# Tuning a minibinder against an ArsR/SmtB transcription factor

The starting design is a 93-residue helical minibinder, modelled against an ArsR/SmtB family transcription factor from an uncultured Roseobacter species.

Target, possibly one domain of the protein: MAENDIFRALADPTRRAIFEKLAAGSMNASALRKGMEISQPAMSQHLSILRDAKLVRQERQGRFVNYEVDPEGLTLIVHWLAKYHTFWPSRIADLKVLLKEIDQ

Starting binder: SEVEEILSLLRETRDSVRRKLRRAEAEGAPPDTIQELTDKIDLLEVMIDVSERHAHNPEFVRKAVAFVIFARRLGFSYAMLGLLARRAFKELQ

Predicted structure:
Amino acid sequence: MAENDIFRALADPTRRAIFEKLAAGSMNASALRKGMEISQPAMSQHLSILRDAKLVRQERQGRFVNYEVDPEGLTLIVHWLAKYHTFWPSRIADLKVLLKEIDQ
Amino acid sequence: SEVEEILSLLRETRDSVRRKLRRAEAEGAPPDTIQELTDKIDLLEVMIDVSERHAHNPEFVRKAVAFVIFARRLGFSYAMLGLLARRAFKELQ
């Protein structure tokens, strides 16, 4: 149940980018939009999906509403990833592919 | 052993990326370039630390490496991988 919600929420590259921006620091929806070239309604929908999946939460700061990563959101992502890394055991070759990418 | 091979690969890559970072700093590279190299080094250091601490448990080391590989294939940035890896290695024990 929650696993499908997380998978669906993070299947969209834009929502992943939003989540990563918020992981770097809380910000309001207007600030999020500046780097992304998406409409206000589209951003609102993305944030709603992330909030419903418990990945982000709203925090009121004065008259502004900020978004931040929900502390439970990182835990949910970790548990989801840990559950699905049990595909065929990683081989040294797979690590070498990652490391070659890193060393570009 | 498998863990020793993993550590050797991780350390070699970290040292290579550290050299790139030193060159980028000396050449006045843009802040984003410096940050990405820094994020890559941070991730490698996390992976090295967990592999050293758990060298007696190769299965755990394999799981930690697989977690990072899988998360990267989903498209998470190196900065996010560092955060996820730190959280995961506390919870995967």

The binder's first and second helices lie along the target's C-terminal stretch, between Ile92 and Asp103. Its third helix reaches from target Val78 to Glu101, and its fourth meets target Phe19, Glu20 and the helix around Ile77.

All structures and binding effects here are computed, not measured. Each design makes replacements in the template, the best binder so far.

## Arg72→Phe

Binder Arg72 rests on target Leu98 and forms a salt bridge with Glu101. What happens when a ring replaces the charge?

The design ranks level with the template and is set aside. Phe72 touches both target residues, so nonpolar contact may offset the lost bridge.

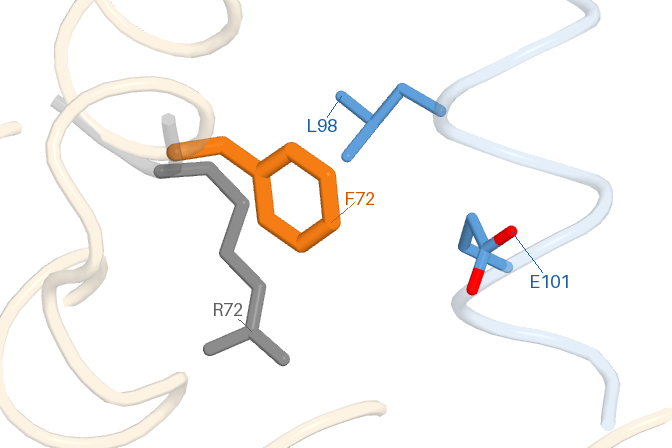
Arg72→Phe beside Leu98 and Glu101, with the old side chain gray, the new one orange and target residues blue. In every panel, a dashed line is a polar contact in that particular model; only those that persist from model to model count as bonds in the text.

## Phe70→Arg

Binder Phe70 lies against target Leu81, Tyr84 and His85. How does arginine fare there?

The modelled interface holds steady, and Phe70 stays. Arginine loses Leu81 but still meets Tyr84 and His85, perhaps through its long aliphatic stem.

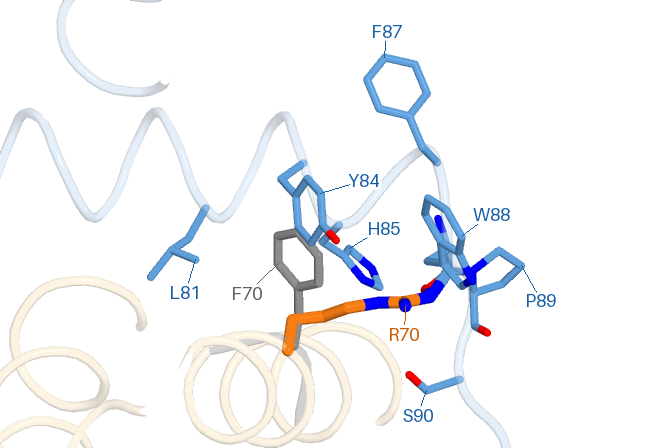
Phe70→Arg among target Leu81, Tyr84, His85 and Trp88.

## Phe70→Gln

What if a neutral amide takes the ring's place beside target Leu81, Tyr84 and His85?

Again the ranking hardly moves, and the template stands. Gln70 touches target His85 and Trp88, suggesting that this patch accepts several arrangements.

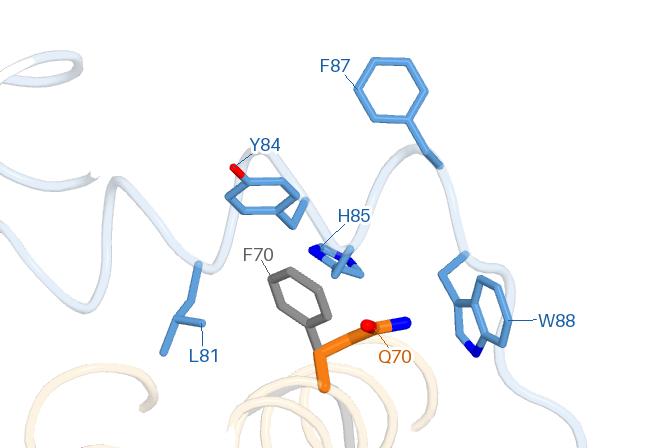
Phe70→Gln near target Leu81, Tyr84, His85 and Trp88.

## Leu9→Glu

Binder Leu9 leans on target Lys96. What does an opposite charge do here?

It makes no real difference, and leucine remains. Glu9 keeps the contact and adds a salt bridge, whose benefit may be cancelled by the cost of shedding water.

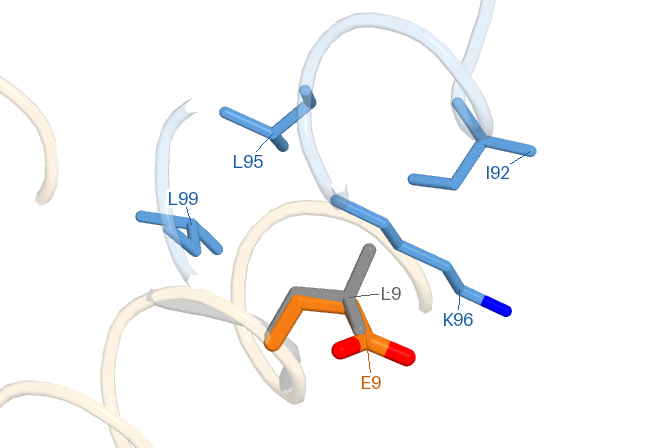
Leu9→Glu with target Ile92, Leu95, Lys96 and Leu99.

## Leu10→Val

Binder Leu10 meets target Leu99. Does a shorter hydrophobic side chain matter?

The design ranks alongside the template, which is retained. Val10 touches target Leu95 as well as Leu99, so either side chain seems to suit this greasy surface.

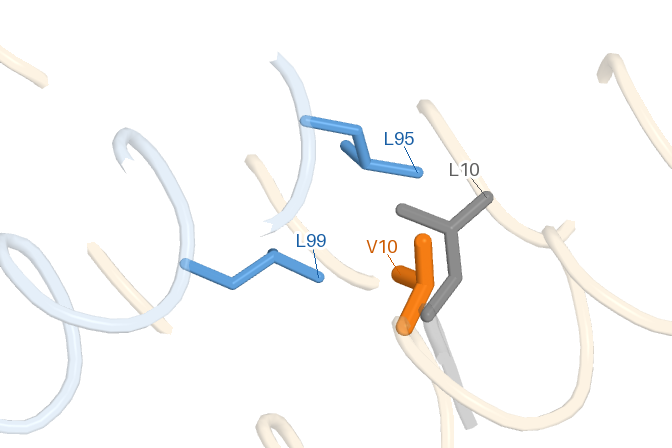
Leu10→Val facing target Leu95 and Leu99.

## Tyr78→Leu

Binder Tyr78 hydrogen-bonds to target Glu101 and rests against Ile102. What follows when leucine replaces it?

The ranking is essentially unchanged, and tyrosine stays. Leu78 only grazes Ile102 and cannot make the hydrogen bond, which therefore appears dispensable.

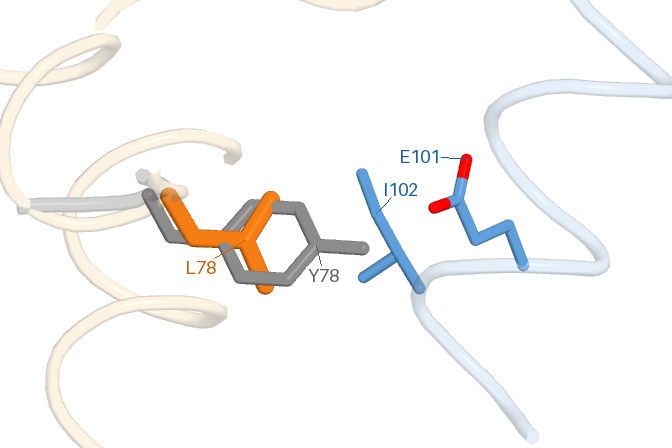
Tyr78→Leu beside target Glu101 and Ile102.

## Lys20→Arg + Phe70→Ile

Binder Lys20 holds target Asp103 by a salt bridge and a hydrogen bond to its backbone, while Phe70 meets target Leu81, Tyr84 and His85. How do these replacements fare together?

They tie with the template and are dropped. Arg20 keeps only the backbone bond, and Ile70 touches target His85 and Trp88. Both sites seem tolerant, though opposing effects could cancel.

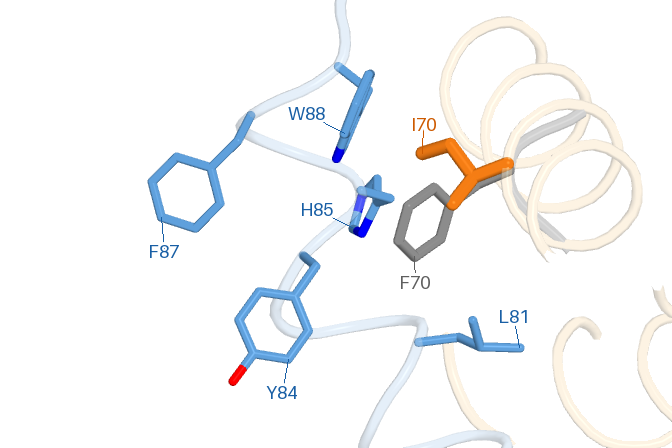
Phe70→Ile among target Leu81, Tyr84, His85 and Trp88.

## Phe67→Tyr + Glu91→Gln

Binder Phe67 sits against target Val78, Leu81 and Ala82, and binder Glu91 hydrogen-bonds to target His79. What comes of adding a hydroxyl and removing a charge?

The modelled interface neither improves nor deteriorates, so neither is kept. Tyr67 retains Leu81 and Ala82, while Gln91 has no lasting partner. The bond to His79 probably contributes little.

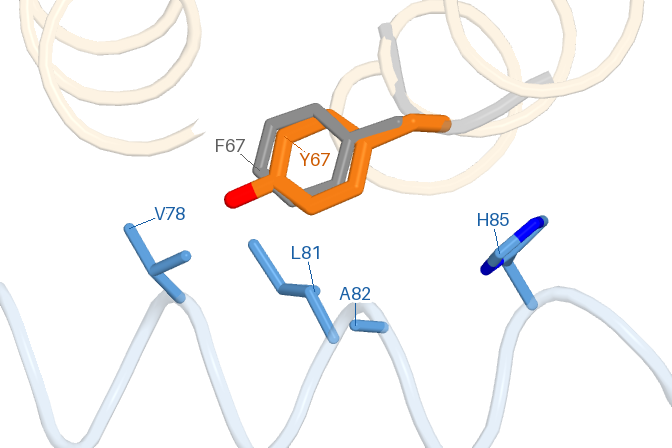
Phe67→Tyr with target Val78, Leu81, Ala82 and His85.

## Tyr78→Ser

Binder Tyr78 reaches target Glu101 and Ile102. How does a much smaller hydroxyl-bearing residue compare?

It ranks much the same, leaving the template in place. Ser78 makes no persistent target contact, further evidence that the tyrosine's contacts are optional.

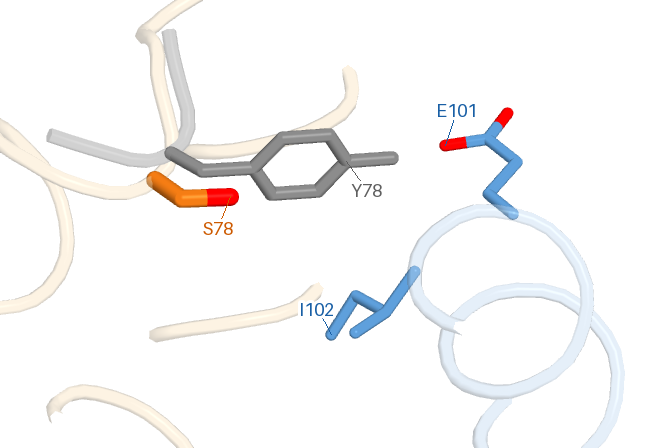
Tyr78→Ser near target Glu101 and Ile102.

## Val68→Pro

Binder Val68, in the third helix, just brushes target Leu98. What does proline do there?

The ranking stays put, and so does valine. Pro68 brushes Leu98 too, while binder Phe76 gains target Glu20 and binder Phe70 loses target Tyr84. Proline usually strains a helix, and the contacts do not explain why it is tolerated.

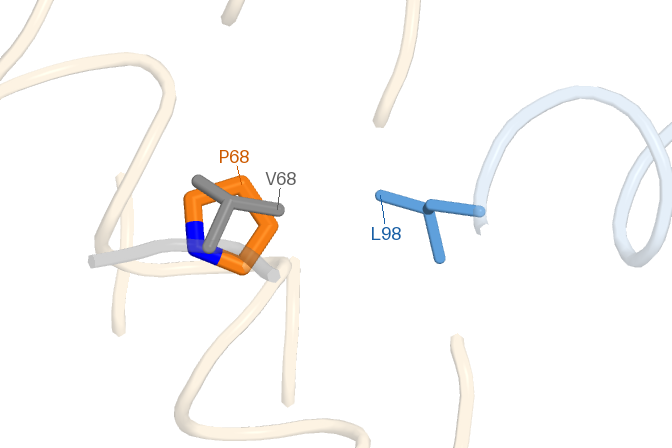
Val68→Pro next to target Leu98.

## Phe70→Lys + Arg87→Glu

Binder Phe70 meets target Leu81, Tyr84 and His85. Binder Arg87 lies on target Leu74 and Val78 and hydrogen-bonds to Thr75. What results from a new charge at one site and a reversed charge at the other?

The design draws even, and the template continues. Lys70 hydrogen-bonds to the backbone of target Tyr84, and Glu87 preserves arginine's partners, including the Thr75 bond. Those contacts may matter more than charge at position 87.

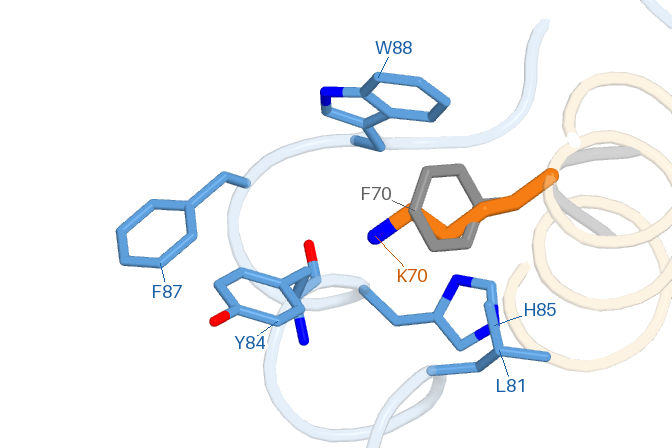
Phe70→Lys near target Leu81, Tyr84, His85 and Trp88.

## Ala66→Gly + Met80→Ala

Binder Ala66 skims target His85 and Ser90, while binder Met80 presses against target Phe19 and Glu20. What happens when both shrink?

The modelled interface improves, and this design becomes the template. Gly66 and Ala80 make only glancing contacts, but binder Arg62, Phe76 and Ala79 now reach target Ser90, Ile77 and Ala23, respectively. Less bulk may let the helices settle differently, though neither replacement can be credited alone.

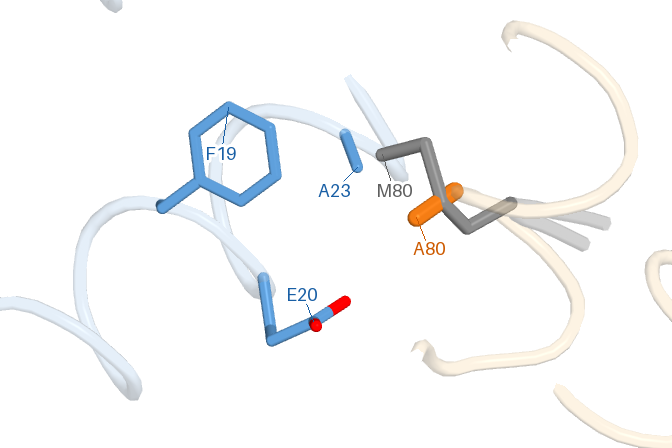
Met80→Ala facing target Phe19, Glu20 and Ala23.

## Tyr78→Lys

Binder Tyr78 still hydrogen-bonds to target Glu101 and touches Ile102. How does a positive charge fare beside that glutamate?

The design ranks lower and is discarded. Lys78 forms a salt bridge with Glu101 and keeps Ile102, yet binder Lys63, Leu83 and Glu91 lose target His85, Val69 and His79, respectively. Since leucine and serine were harmless in the earlier template, lysine may be disturbing the wider fit.

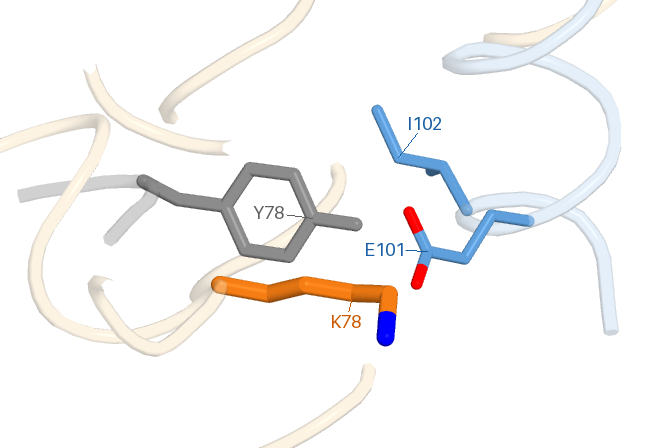
Tyr78→Lys beside target Glu101 and Ile102.

## Ile69→Val

Binder Ile69 nestles against target Asp94, Leu95 and Leu98. What is the effect of one carbon fewer?

This design ranks higher and takes over as the template. Val69 trades target Leu95 for Pro89, and binder Phe67 and Gln35 gain target Trp88 and Ala24, although backbone hydrogen bonds to target Ser90 and Arg16 disappear. The smaller side chain plausibly seats the third helix better against the target's Trp88–Pro89 loop.

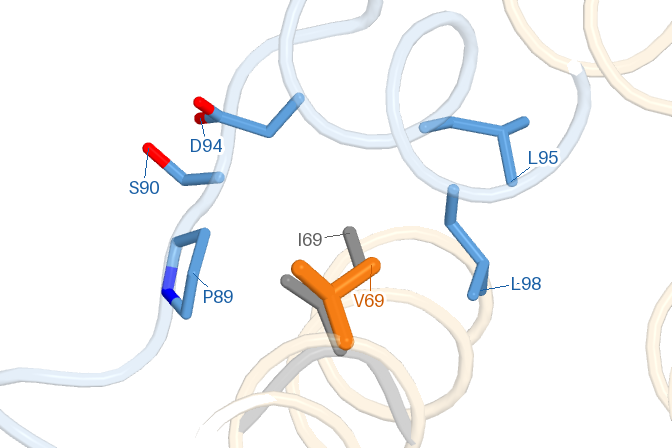
Ile69→Val among target Pro89, Ser90, Asp94, Leu95 and Leu98.

## Val68→Ala + Leu83→Phe

Binder Val68 lightly touches target Leu98, and binder Leu83 fits among target Ala23, Val69 and Leu74. What if the first shrinks and the second grows?

The modelled interface deteriorates sharply, and both are rejected. Ala68 still grazes Leu98, but Phe83 keeps only Leu74, and binder Gly75 loses its backbone bond to target Arg16. An oversized ring is the likelier cause, though the pairing leaves that unproven.

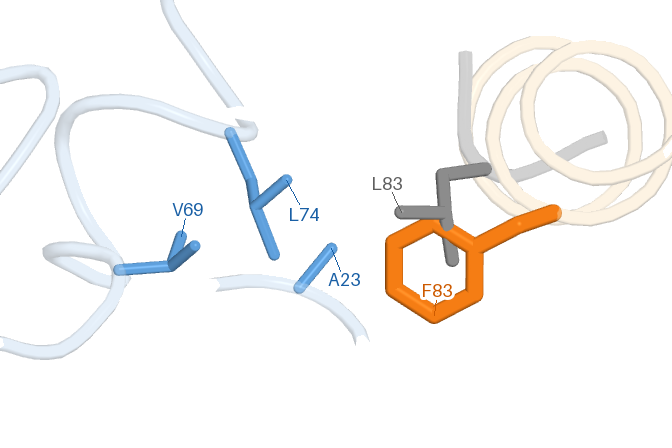
Leu83→Phe with target Ala23, Val69 and Leu74.

## Lys20→Gln

Binder Lys20 makes a salt bridge and a backbone hydrogen bond with target Asp103. How much does its charge count?

Very little: the design matches the template, which keeps lysine. Gln20 still hydrogen-bonds to Asp103, so a polar partner seems sufficient.

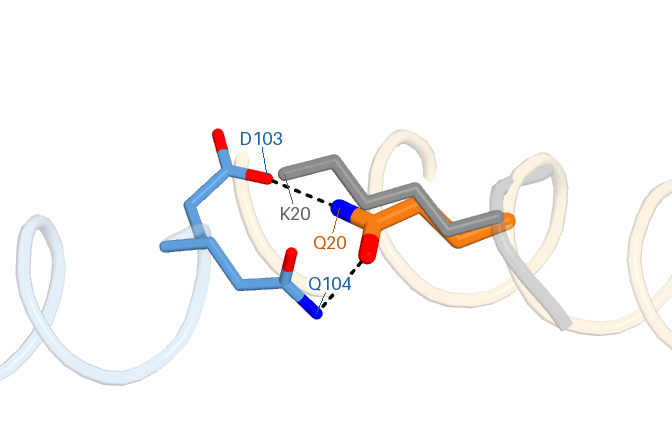
Lys20→Gln near target Asp103 and Gln104.

## Val50→Ile

Binder Val50, in the second helix, has no regular contact with the target. What does an extra carbon do there?

The modelled interface improves, and Ile50 enters the template. It remains clear of the target, while binder Arg87 gains target Pro71 and lies less closely against Thr75. The contacts offer no clear explanation, though better packing within the binder is possible.

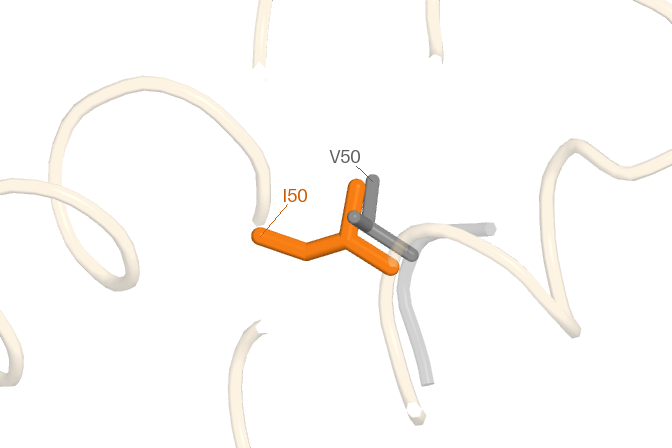
Val50→Ile, with no target residue close enough to draw.

## Arg87→Lys

Binder Arg87 now spans target Pro71, Leu74 and Val78 and hydrogen-bonds to Thr75. How does another positive residue compare?

It ranks far lower, so arginine stays. Lys87 instead meets target Ala23 and Val69, and binder contacts with target Trp88, Pro89 and Arg16 are lost. Glutamate kept the Thr75 bond and its neighbours in an earlier, paired design that held its rank, so holding this patch seems more important than charge.

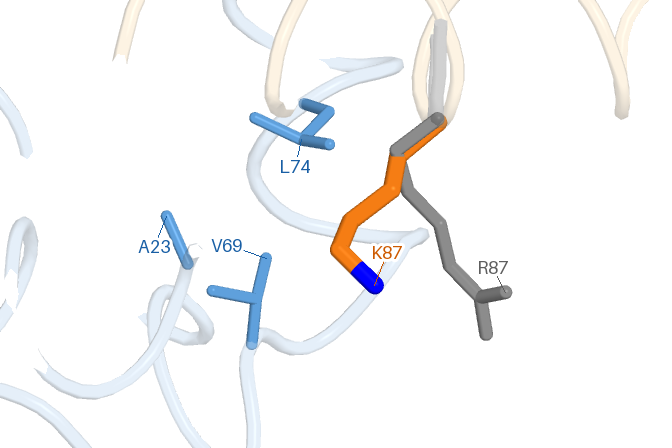
Arg87→Lys with target Ala23, Val69 and Leu74, the old binder laid onto the new pose.

## Phe67→Trp

Binder Phe67 now rests against target Leu81 and Trp88. What does a larger aromatic do?

The modelled interface deteriorates badly, and phenylalanine is retained. Trp67 keeps both partners and adds target Val78, so the contacts do not explain the fall. Tyrosine was tolerated in an earlier pair, which suggests that the broader double ring fits poorly.

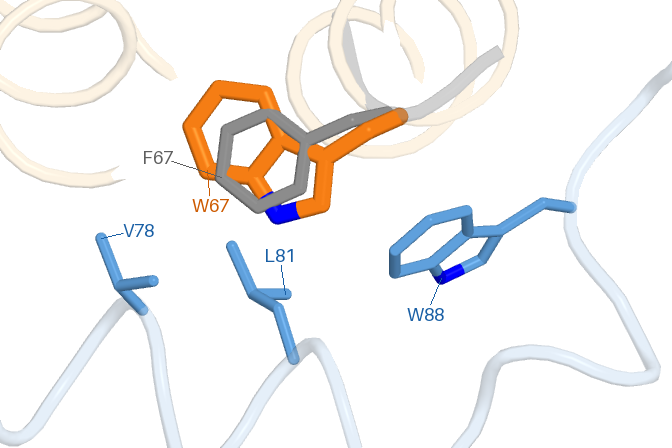
Phe67→Trp among target Val78, Leu81 and Trp88.

## The final design

The best design carries Val50→Ile + Ala66→Gly + Ile69→Val + Met80→Ala. It ranks far higher than the start, and its interface is predicted with confidence.

Final binder: SEVEEILSLLRETRDSVRRKLRRAEAEGAPPDTIQELTDKIDLLEVMIDISERHAHNPEFVRKAVGFVVFARRLGFSYAALGLLARRAFKELQ

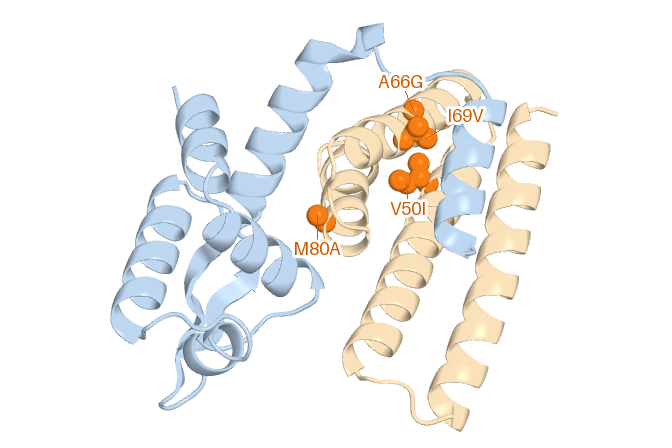
The final complex, with the target pale blue, the binder pale orange and side chains that differ from the start as orange spheres.

## What this target wants

The predictions favor hydrophobic cover for target Ile92, Leu95, Leu99 and Ile102, supplied by binder Ile6, Leu10, Val65 and Leu44. Around target Leu81, Trp88 and Pro89, they favor a single aromatic ring at binder position 67 and a compact valine at 69. On the fourth helix, they favor leucine at 83 and a residue at 87 that lies along target Leu74 and Val78 while hydrogen-bonding to Thr75, as arginine does.

Small residues at binder positions 66 and 80 help as a pair, and isoleucine at 50 helps without touching the target. Binder positions 9, 20, 70 and 72 tolerate varied chemistry, and added salt bridges bring no predicted gain. The predictions argue against tryptophan at 67, lysine at 78 or 87, and phenylalanine at 83 combined with alanine at 68.